The target is an Lcl C-terminal domain-containing protein from Campylobacterota: MKKKLLILATVVSLHAGEMAIDGYTGLTWQDNRDVVDNLVTYKKAYQYCQDLTLEGYSDWRVPTITELLTLVSYNKYKPAIIGGFNHVEDNFYWSSTPFKDDSTQNWGVDFRDGVSEPNGISYDRRVRCVRTTNPPKK

The starting binder is an antibody Fv, made of VH and VL: VH: EVQLVQSGAEVKKPGSSVKVSCKASGYYFDFSLIHWVRQAPGQGLEWIGEILPILDRRNYNQKFKDRATLTVDKSTSTAYMELSSLRSEDTAVYYCARLSLDHENGPQSEIWGQGTLVTVSS VL: DIQMTQSPSSVSASVGDRVTITCKASQGISVHLAWYQQKPGKSPKLLIYAGGNLQSGVPSRFSDSGSGTDFTLTISSLQPEDFATYFCQQQYSDPKTFGGGTKVEIK

Predicted complex (target, then binder):
Amino acid sequence: MKKKLLILATVVSLHAGEMAIDGYTGLTWQDNRDVVDNLVTYKKAYQYCQDLTLEGYSDWRVPTITELLTLVSYNKYKPAIIGGFNHVEDNFYWSSTPFKDDSTQNWGVDFRDGVSEPNGISYDRRVRCVRTTNPPKK
Amino acid sequence: EVQLVQSGAEVKKPGSSVKVSCKASGYYFDFSLIHWVRQAPGQGLEWIGEILPILDRRNYNQKFKDRATLTVDKSTSTAYMELSSLRSEDTAVYYCARLSLDHENGPQSEIWGQGTLVTVSS
Amino acid sequence: DIQMTQSPSSVSASVGDRVTITCKASQGISVHLAWYQQKPGKSPKLLIYAGGNLQSGVPSRFSDSGSGTDFTLTISSLQPEDFATYFCQQQYSDPKTFGGGTKVEIK
């Protein structure tokens, strides 16, 4: 039995209800119809994740660009996402990371090919909210 | 304008190592995948591996796994490819490449460095 | 590893000719094939990726077709700047292997 040295084009560790749990990163991702149906400005995406109550949790947020990139699989196309998600469109998803050279833009990922790019915050794009699976006490 | 500028040509002896640098202009280095490819004289292209700087996530061609090391220095926006235990068949032009960030809703553009000739001879 | 078999290895053609280059994968790669152009002394240039997506600035005379294992690059009317070597690359699984290349020459 031969296994790859690393699990690089991985699947999420567990799918539970409307959530995809990634045990490798310690992140839990929204995975319901809202992800694909809602096209919103960044401001509305931020408010949506902040207001989201899903599977008994209310600590949802817009992912950072680093967190969002953990979902990318460059060995896939339309969509370029790791396995185990039930609700995916092959287009741009918001991150909370500002584009430092232009405050009217935020970074995100186009899941057609997994490429990160800045996008104008007034455009209507998708968001996949995230939470830390076992948040530290603060 | 995004550019990838590679280090200069190198002549190496068998058994030694080489470290090729690839400096990106522009600050978007951290979030873009960097590929490394080589081409022996008069021959085809060979994929060495890739690195995503922000995650330090690396994938290698198994042919090179024990000899190649891909690293980044995010503070200088520079990617490195080190190949150890050099042999004459490692003589090649080594390229770095990344996807462009200046796309305006069209297809992605890929940006390549100018190449670095590494010659391995006794 | 997925082996990419590219043919022909070279072709002699005139300006205005239709040129067809084929690439065959040793196993299915869906649509995950890229085409590159390389001129002597220059870096490769991506022409087409994943199912007919032309890169910005690539002329419409370049097209591809195929899925699974059999892929074709077509240059509908060869221009002087198209004399180059062309490579396919599968991007489906690591290592992302290249075909052996097809040199398109004048005459």
């Amino acid at each position: 039995m031969k296994k790859k040295l690393l699990i690089l084009a991985t699947v999420v560790s567990l799918h539970a209800g409307e959530m995809a749990i990634d045990g490798y990163t310690g992140l839990t991702w929204q995975d319901n119809r809202d992800v694909v149906d809602n096209l919103v400005t960044y401001k509305k995406a931020y408010q949506y994740c902040q207001d989201l109550t899903l599977e008994g949790y209310s600590d949802w947020r817009v992912p950072t660009i680093t967190e969002l990139l953990t979902l990318v699989s460059y060995n896939k196309y339309k969509p370029a996402i790791i396995g185990g998600f039930n609700h995916v469109e092959d287009n741009f998803y918001w991150s909370s990371t500002p584009f430092k050279d232009d405050s009217t833009q935020n970074w995100g990922v186009d899941f057609r090919d997994g490429v990160s790019e800045p996008n104008g915050i007034s455009y209507d794009r998708r968001v996949r909210c995230v939470r830390t699976t076992n948040p530290p006490k603060k | 304008e995004v550019q990838l500028v590679q280090s200069g040509a190198e002549v190496k002896k068998p058994g030694s190592s080489v470290k090729v640098s690839c400096k990106a202009s522009g600050y978007y280095f951290d979030f873009s995948l960097i590929h490394w490819v080589r081409q022996a004289p008069g021959q085809g292209l060979e994929w060495i591996g890739e690195i995503l700087p922000i995650l330090d996530r690396r994938n290698y061609n198994q042919k090179f796994k024990d000899r190649a090391t891909l690293t980044v220095d995010k503070s200088t926006s520079t990617a490195y490819m080190e190949l150890s235990s050099l042999r004459s068949e490692d003589t090649a032009v080594y390229y770095c490449a990344r996807l462009s960030l200046d796309h305006e809703n069209g297809p992605q553009s890929e940006i390549w460095g100018q190449g670095t000739l590494v010659t391995v001879s006794s | 590893d997925i082996q990419m078999t590219q043919s022909p290895s070279s072709v002699s053609a005139s300006v205005g000719d239709r040129v067809t280059i084929t690439c065959k994968a040793s196993q299915g790669i869906s649509v995950h094939l890229a085409w590159y152009q390389q001129k002597p002394g220059k870096s490769p240039k991506l022409l087409i990726y994943a199912g007919g997506n032309l890169q910005s600035g690539v002329p419409s005379r370049f097209s591809d077709s195929g899925s699974g294992t059999d892929f074709t690059l077509t240059i509908s009317s060869l221009q002087p700047e198209d004399f180059a070597t062309y490579f396919c690359q599968q991007q489906y699984s690591d290592p992302k292997t290249f075909g052996g290349g097809t040199k398109v020459e004048i005459k």

The site on the target includes a helical patch (I65, T66, L69, T70), a loop carrying Y74 to Y77, and a strand-and-loop region with aromatic F99 and W107 and acidic D110, D113 and E117. Numbering is sequential along each chain. All structures and binding changes here are computed, and none has been measured.

## Round 1: VH F31L

Q: What does VH F31L do in CDR-H1?

A: Predicted affinity falls. Phenylalanine rests against target I65, L69 and W107, and its backbone hydrogen-bonds to S116. The leucine variant cannot be placed reliably, perhaps because a smaller side chain underfills this hydrophobic patch. The starting design remains the current lead.

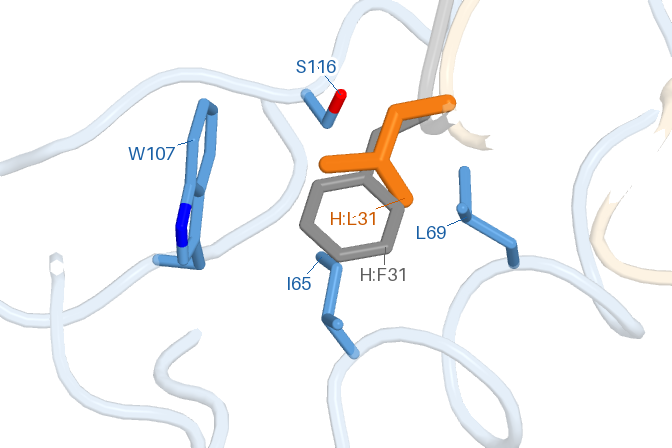
VH F31L beside target I65, L69, W107 and S116, with the old side chain gray, the new one orange and target residues blue. Here and below, any dashes link polar atoms that lie close in one sampled model; the text counts only contacts that most of the models share.

## Round 2: VH R58I

Q: How does VH R58I fare in CDR-H2?

A: The variant is predicted to bind more tightly and becomes the current lead. Arginine only grazes target L8, and isoleucine makes no lasting contact, so the contacts do not explain the gain.

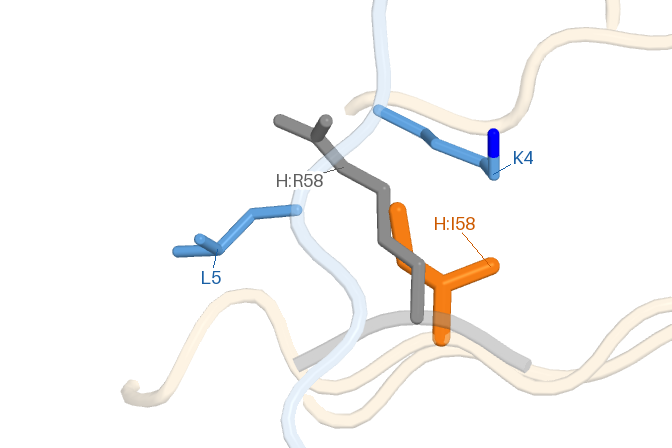
VH R58I with target K4 and L5.

## Round 3: VH Y28F

Q: What happens when VH Y28F removes a hydroxyl from CDR-H1?

A: The substitution is predicted to be highly damaging and is dropped. Tyrosine lies against target W107 and P118, while the phenylalanine variant has no dependable pose. Y28 hydrogen-bonds to target D101 in the starting design, hinting at a polar role, though the current lead lacks that bond.

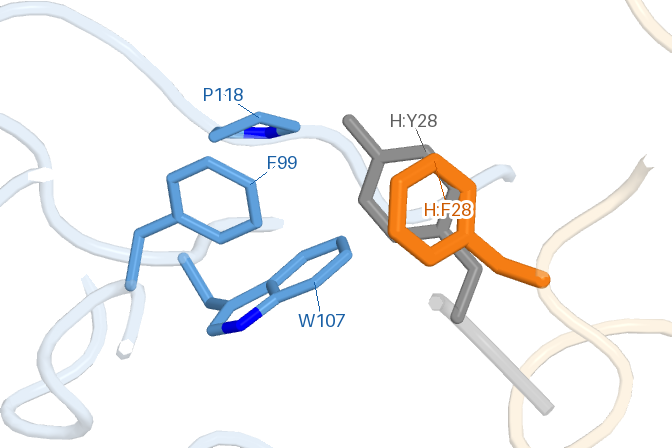
VH Y28F with target F99, W107 and P118.

## Round 4: VH I58T

Q: What about threonine in CDR-H2, with VH I58T?

A: Predicted affinity falls sharply, so isoleucine stays. It has no persistent target contact to lose, yet the variant's placement becomes uncertain. A hydrophobic residue may support this loop better than either threonine or arginine.

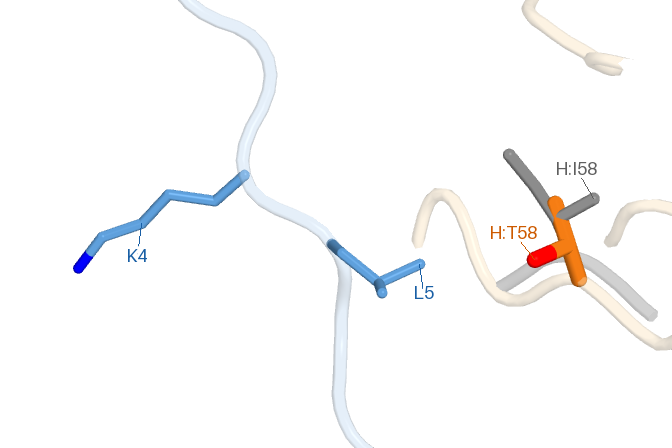
VH I58T with target K4 and L5.

## Round 5: VH F31L

Q: How does VH F31L behave with VH I58 in place?

A: This variant is expected to be a much weaker binder and is set aside. The ring's fit against target I65, L69 and W107 again gives way to an unresolved pose.

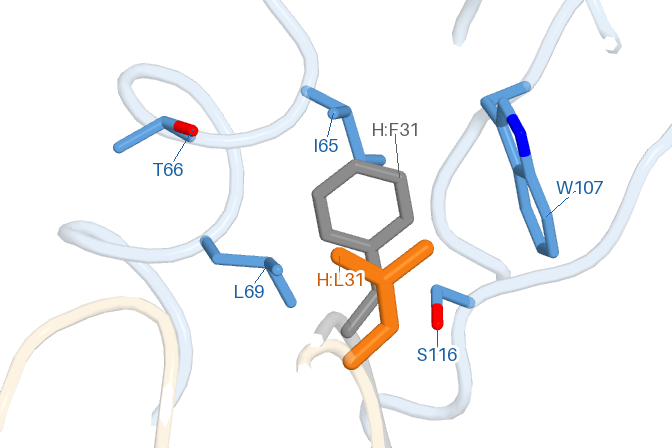
VH F31L with target I65, T66, L69, W107 and S116.

## Round 6: VH R57W + L101H

Q: What comes of VH R57W + L101H, in CDR-H2 and CDR-H3?

A: The pair is predicted to be strongly deleterious and is not kept. VH R57 hydrogen-bonds to the backbone of target V72 and leans on Y74, while VH L101 touches target D113. Tryptophan may lack arginine's reach to that backbone, but the variant has no trustworthy pose, and either substitution could be responsible.

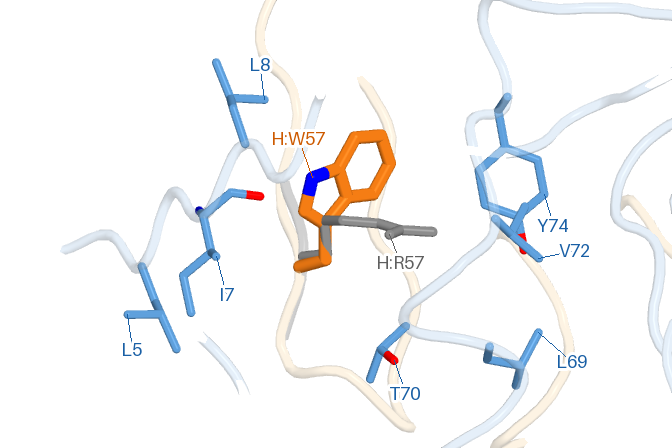
VH R57W, laid onto the earlier pose, with target residues including L69, T70, V72 and Y74.

## Round 7: VH L55Y

Q: How does CDR-H2 respond to VH L55Y?

A: The variant is predicted to bind far more weakly, so leucine stays. It nestles against L69 and T70 on the target helix, where tyrosine may be too bulky. No reliable complex emerges to confirm this.

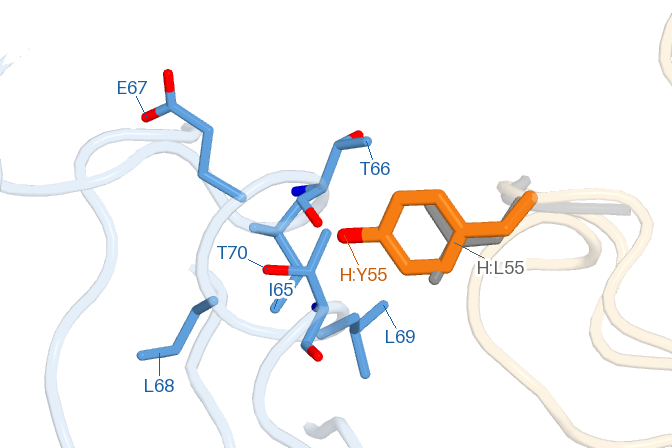
VH L55Y, laid onto the earlier pose, with target I65 through T70.

## Round 8: VL D94S

Q: What follows when VL D94S removes a charge from CDR-L3?

A: Predicted affinity falls steeply, and aspartate is retained. It only brushes target N75 at this stage, and the serine variant's pose is uncertain. So slight a contact does not account for the loss.

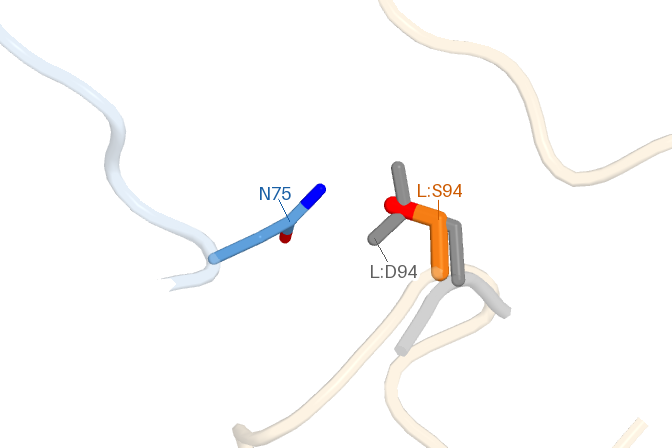
VL D94S, laid onto the earlier pose, with target N75.

## Round 9: VH E104L + VL Q91R

Q: What does VH E104L + VL Q91R do across the two CDR3 loops?

A: The combination is predicted to be advantageous, and both join the current lead. VH E104 skims target R112, whereas leucine has no stable contact. VL 91 stays at the fringe of target Y74 and N75. Elsewhere, VH H103 gains a hydrogen bond to target D110, and VH Y28 loses touch with target P118. A more positive binder may suit the site's acidic residues, but neither substitution can be credited alone.

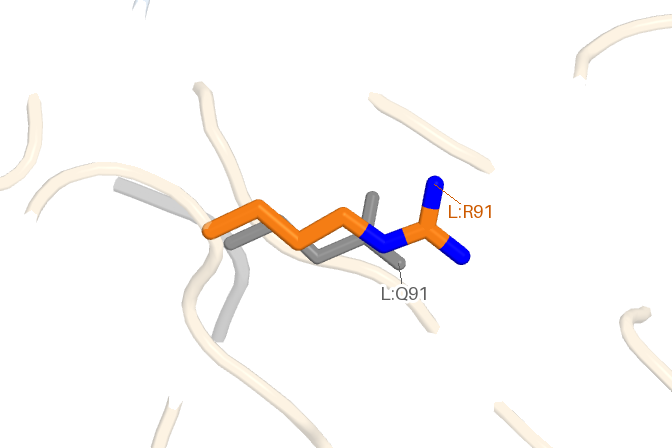
VL Q91R, with no target residue close enough to draw.

## Round 10: VL H32L

Q: What is the effect of VL H32L in CDR-L1?

A: Predicted affinity rises, and leucine is carried forward. Both side chains sit against target K76 and Y77, but leucine may better match their nonpolar surfaces.

Other contacts change too. VH Y27 meets target F99 and D101, and VH L101 moves from target D113 to W107. Hydrogen bonds from VH H103 to target D110 and from VL K96 to target N75 are lost.

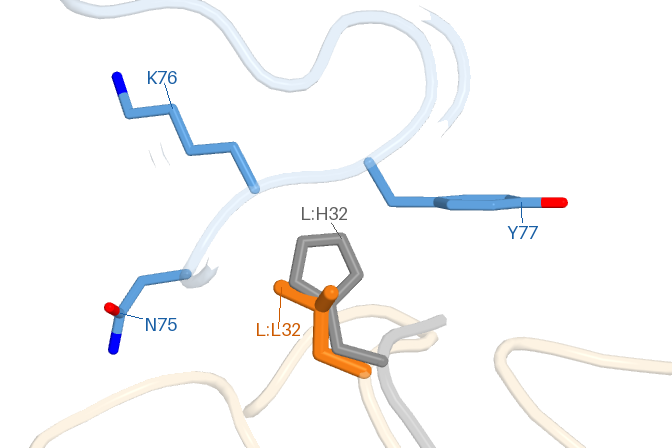
VL H32L with target N75, K76 and Y77.

## Round 11: VH H103R

Q: How does VH H103R play out in CDR-H3?

A: It is expected to give a weaker binder, so histidine stays. Histidine scarcely reaches target D113 and E117. Arginine forms salt bridges with both and with D110, contacts V115 and pairs backbones with S116, though it approaches the target's positive R112.

The pose also shifts. VH F31, I54 and L55 gain contacts, but VH Y27 leaves target F99 and D101, and VH Y28 leaves target W107. That rearrangement may cost more than the salt bridges return.

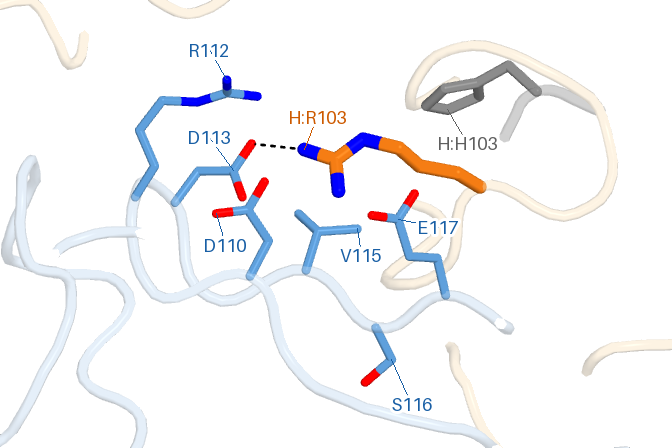
VH H103R, with the old binder laid onto the new pose, near target D110, R112, D113 and V115 through E117.

## Round 12: VH G106E

Q: What if VH G106E adds a side chain to CDR-H3?

A: The change is predicted to be severely damaging and is discarded. Glycine's backbone hydrogen-bonds to target R112, while the variant finds no clear pose. Glutamate may strain the loop or repel nearby target acids.

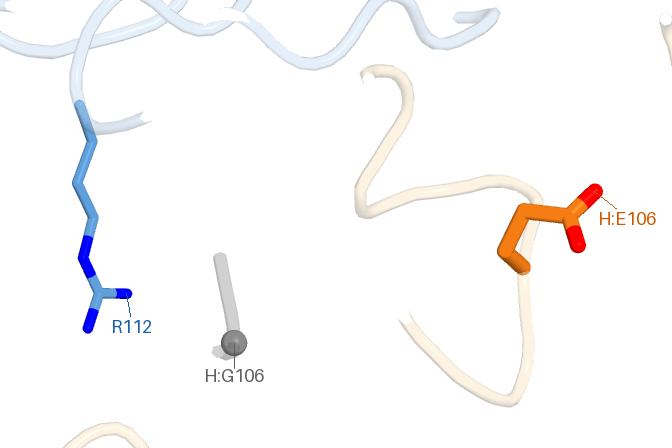
VH G106E, laid onto the earlier pose, with target R112.

## Round 13: VH P107I

Q: And VH P107I, one position along?

A: It is predicted to be neutral, and the current lead keeps proline. Proline lightly touches target R112 and D113. Isoleucine sits more firmly against R112, but VH L101 loses target W107, which may offset that gain.

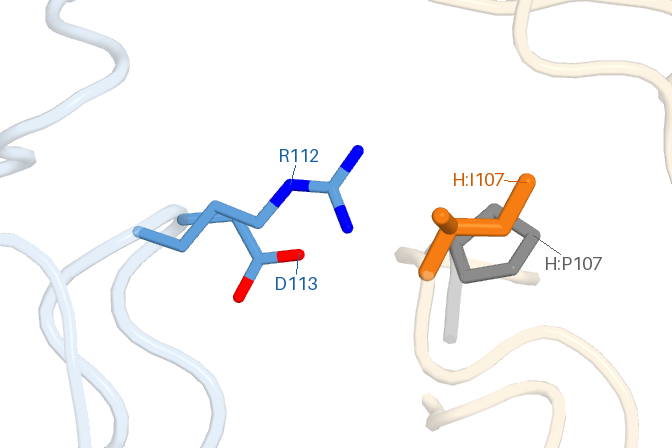
VH P107I with target R112 and D113.

## Round 14: VH Q108R

Q: What does VH Q108R do in CDR-H3?

A: The substitution is predicted to be beneficial and enters the current lead. Arginine keeps glutamine's contact with target V115 and adds salt bridges to D110, D113 and E117. These plausibly outweigh its closeness to target R112 and the lost contact between VH Y27 and target D101. Unlike VH R103, it reaches the acidic cluster without shifting the pose.

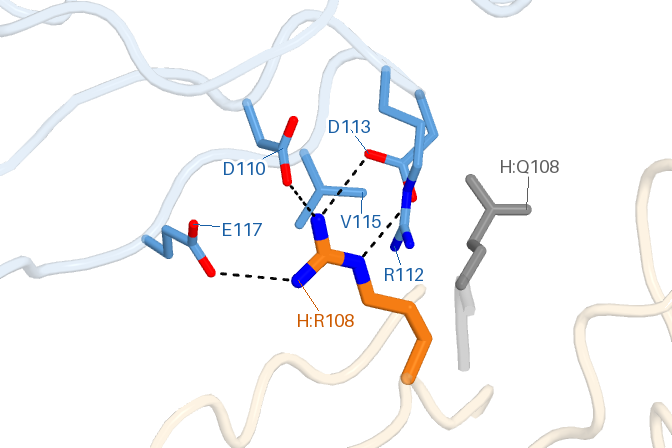
VH Q108R with target D110, R112, D113, V115 and E117.

## Round 15: VH F31L + H103R

Q: How does VH F31L + H103R fare alongside VH R108?

A: The variant is predicted to bind much more weakly and is rejected. Leucine keeps target W107 but loses I65, L69 and the S116 hydrogen bond. VH 103 goes from grazing target E117 and P118 to bridging D110, D113 and E117.

The pose shifts, and despite new contacts for VH L101, VH R57 loses its bond to target V72 and VH R108 its bridge to target D110. The two CDR-H3 arginines may compete, though this round cannot separate the substitutions' effects.

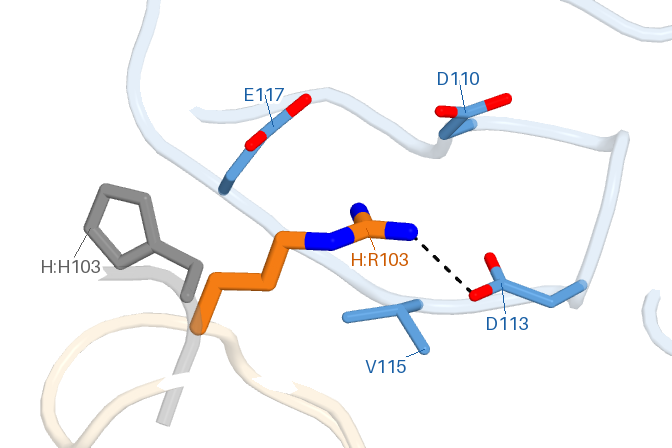
VH H103R, with the old binder laid onto the new pose, near target D110, D113, V115 and E117.

## What this target wants

The best design carries VH R58I + E104L + Q108R and VL H32L + Q91R, and is predicted to bind far more tightly than the start: VH: EVQLVQSGAEVKKPGSSVKVSCKASGYYFDFSLIHWVRQAPGQGLEWIGEILPILDRINYNQKFKDRATLTVDKSTSTAYMELSSLRSEDTAVYYCARLSLDHLNGPRSEIWGQGTLVTVSS VL: DIQMTQSPSSVSASVGDRVTITCKASQGISVLLAWYQQKPGKSPKLLIYAGGNLQSGVPSRFSDSGSGTDFTLTISSLQPEDFATYFCQQRYSDPKTFGGGTKVEIK

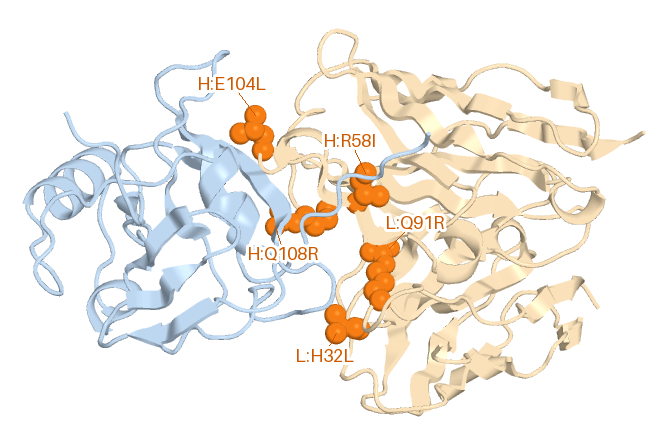
The final complex, with the target pale blue, the binder pale orange and side chains that differ from the start as orange spheres.

The predictions favor tyrosine at VH 28 against target F99 and W107, phenylalanine at VH 31 against target I65, L69 and W107, and leucine at VH 55 on the helix. Arginine at VH 108 serves the acidic cluster, while VH R57 holds the backbone of target V72. Leucine at VL 32 suits target K76 and Y77, and VL Y92, D94 and K96 hydrogen-bond to target N75 in the final model. Isoleucine at VH 58 and the VH L104 + VL R91 pair are also favored, despite little direct contact.

The predictions disfavor shrinking VH F31, removing the VH Y28 hydroxyl, and placing tyrosine at VH 55, threonine at VH 58, glutamate at VH 106 or serine at VL 94. They also disfavor arginine at VH 103: salt bridges to this target appear to pay off when the rest of the interface can stay in place.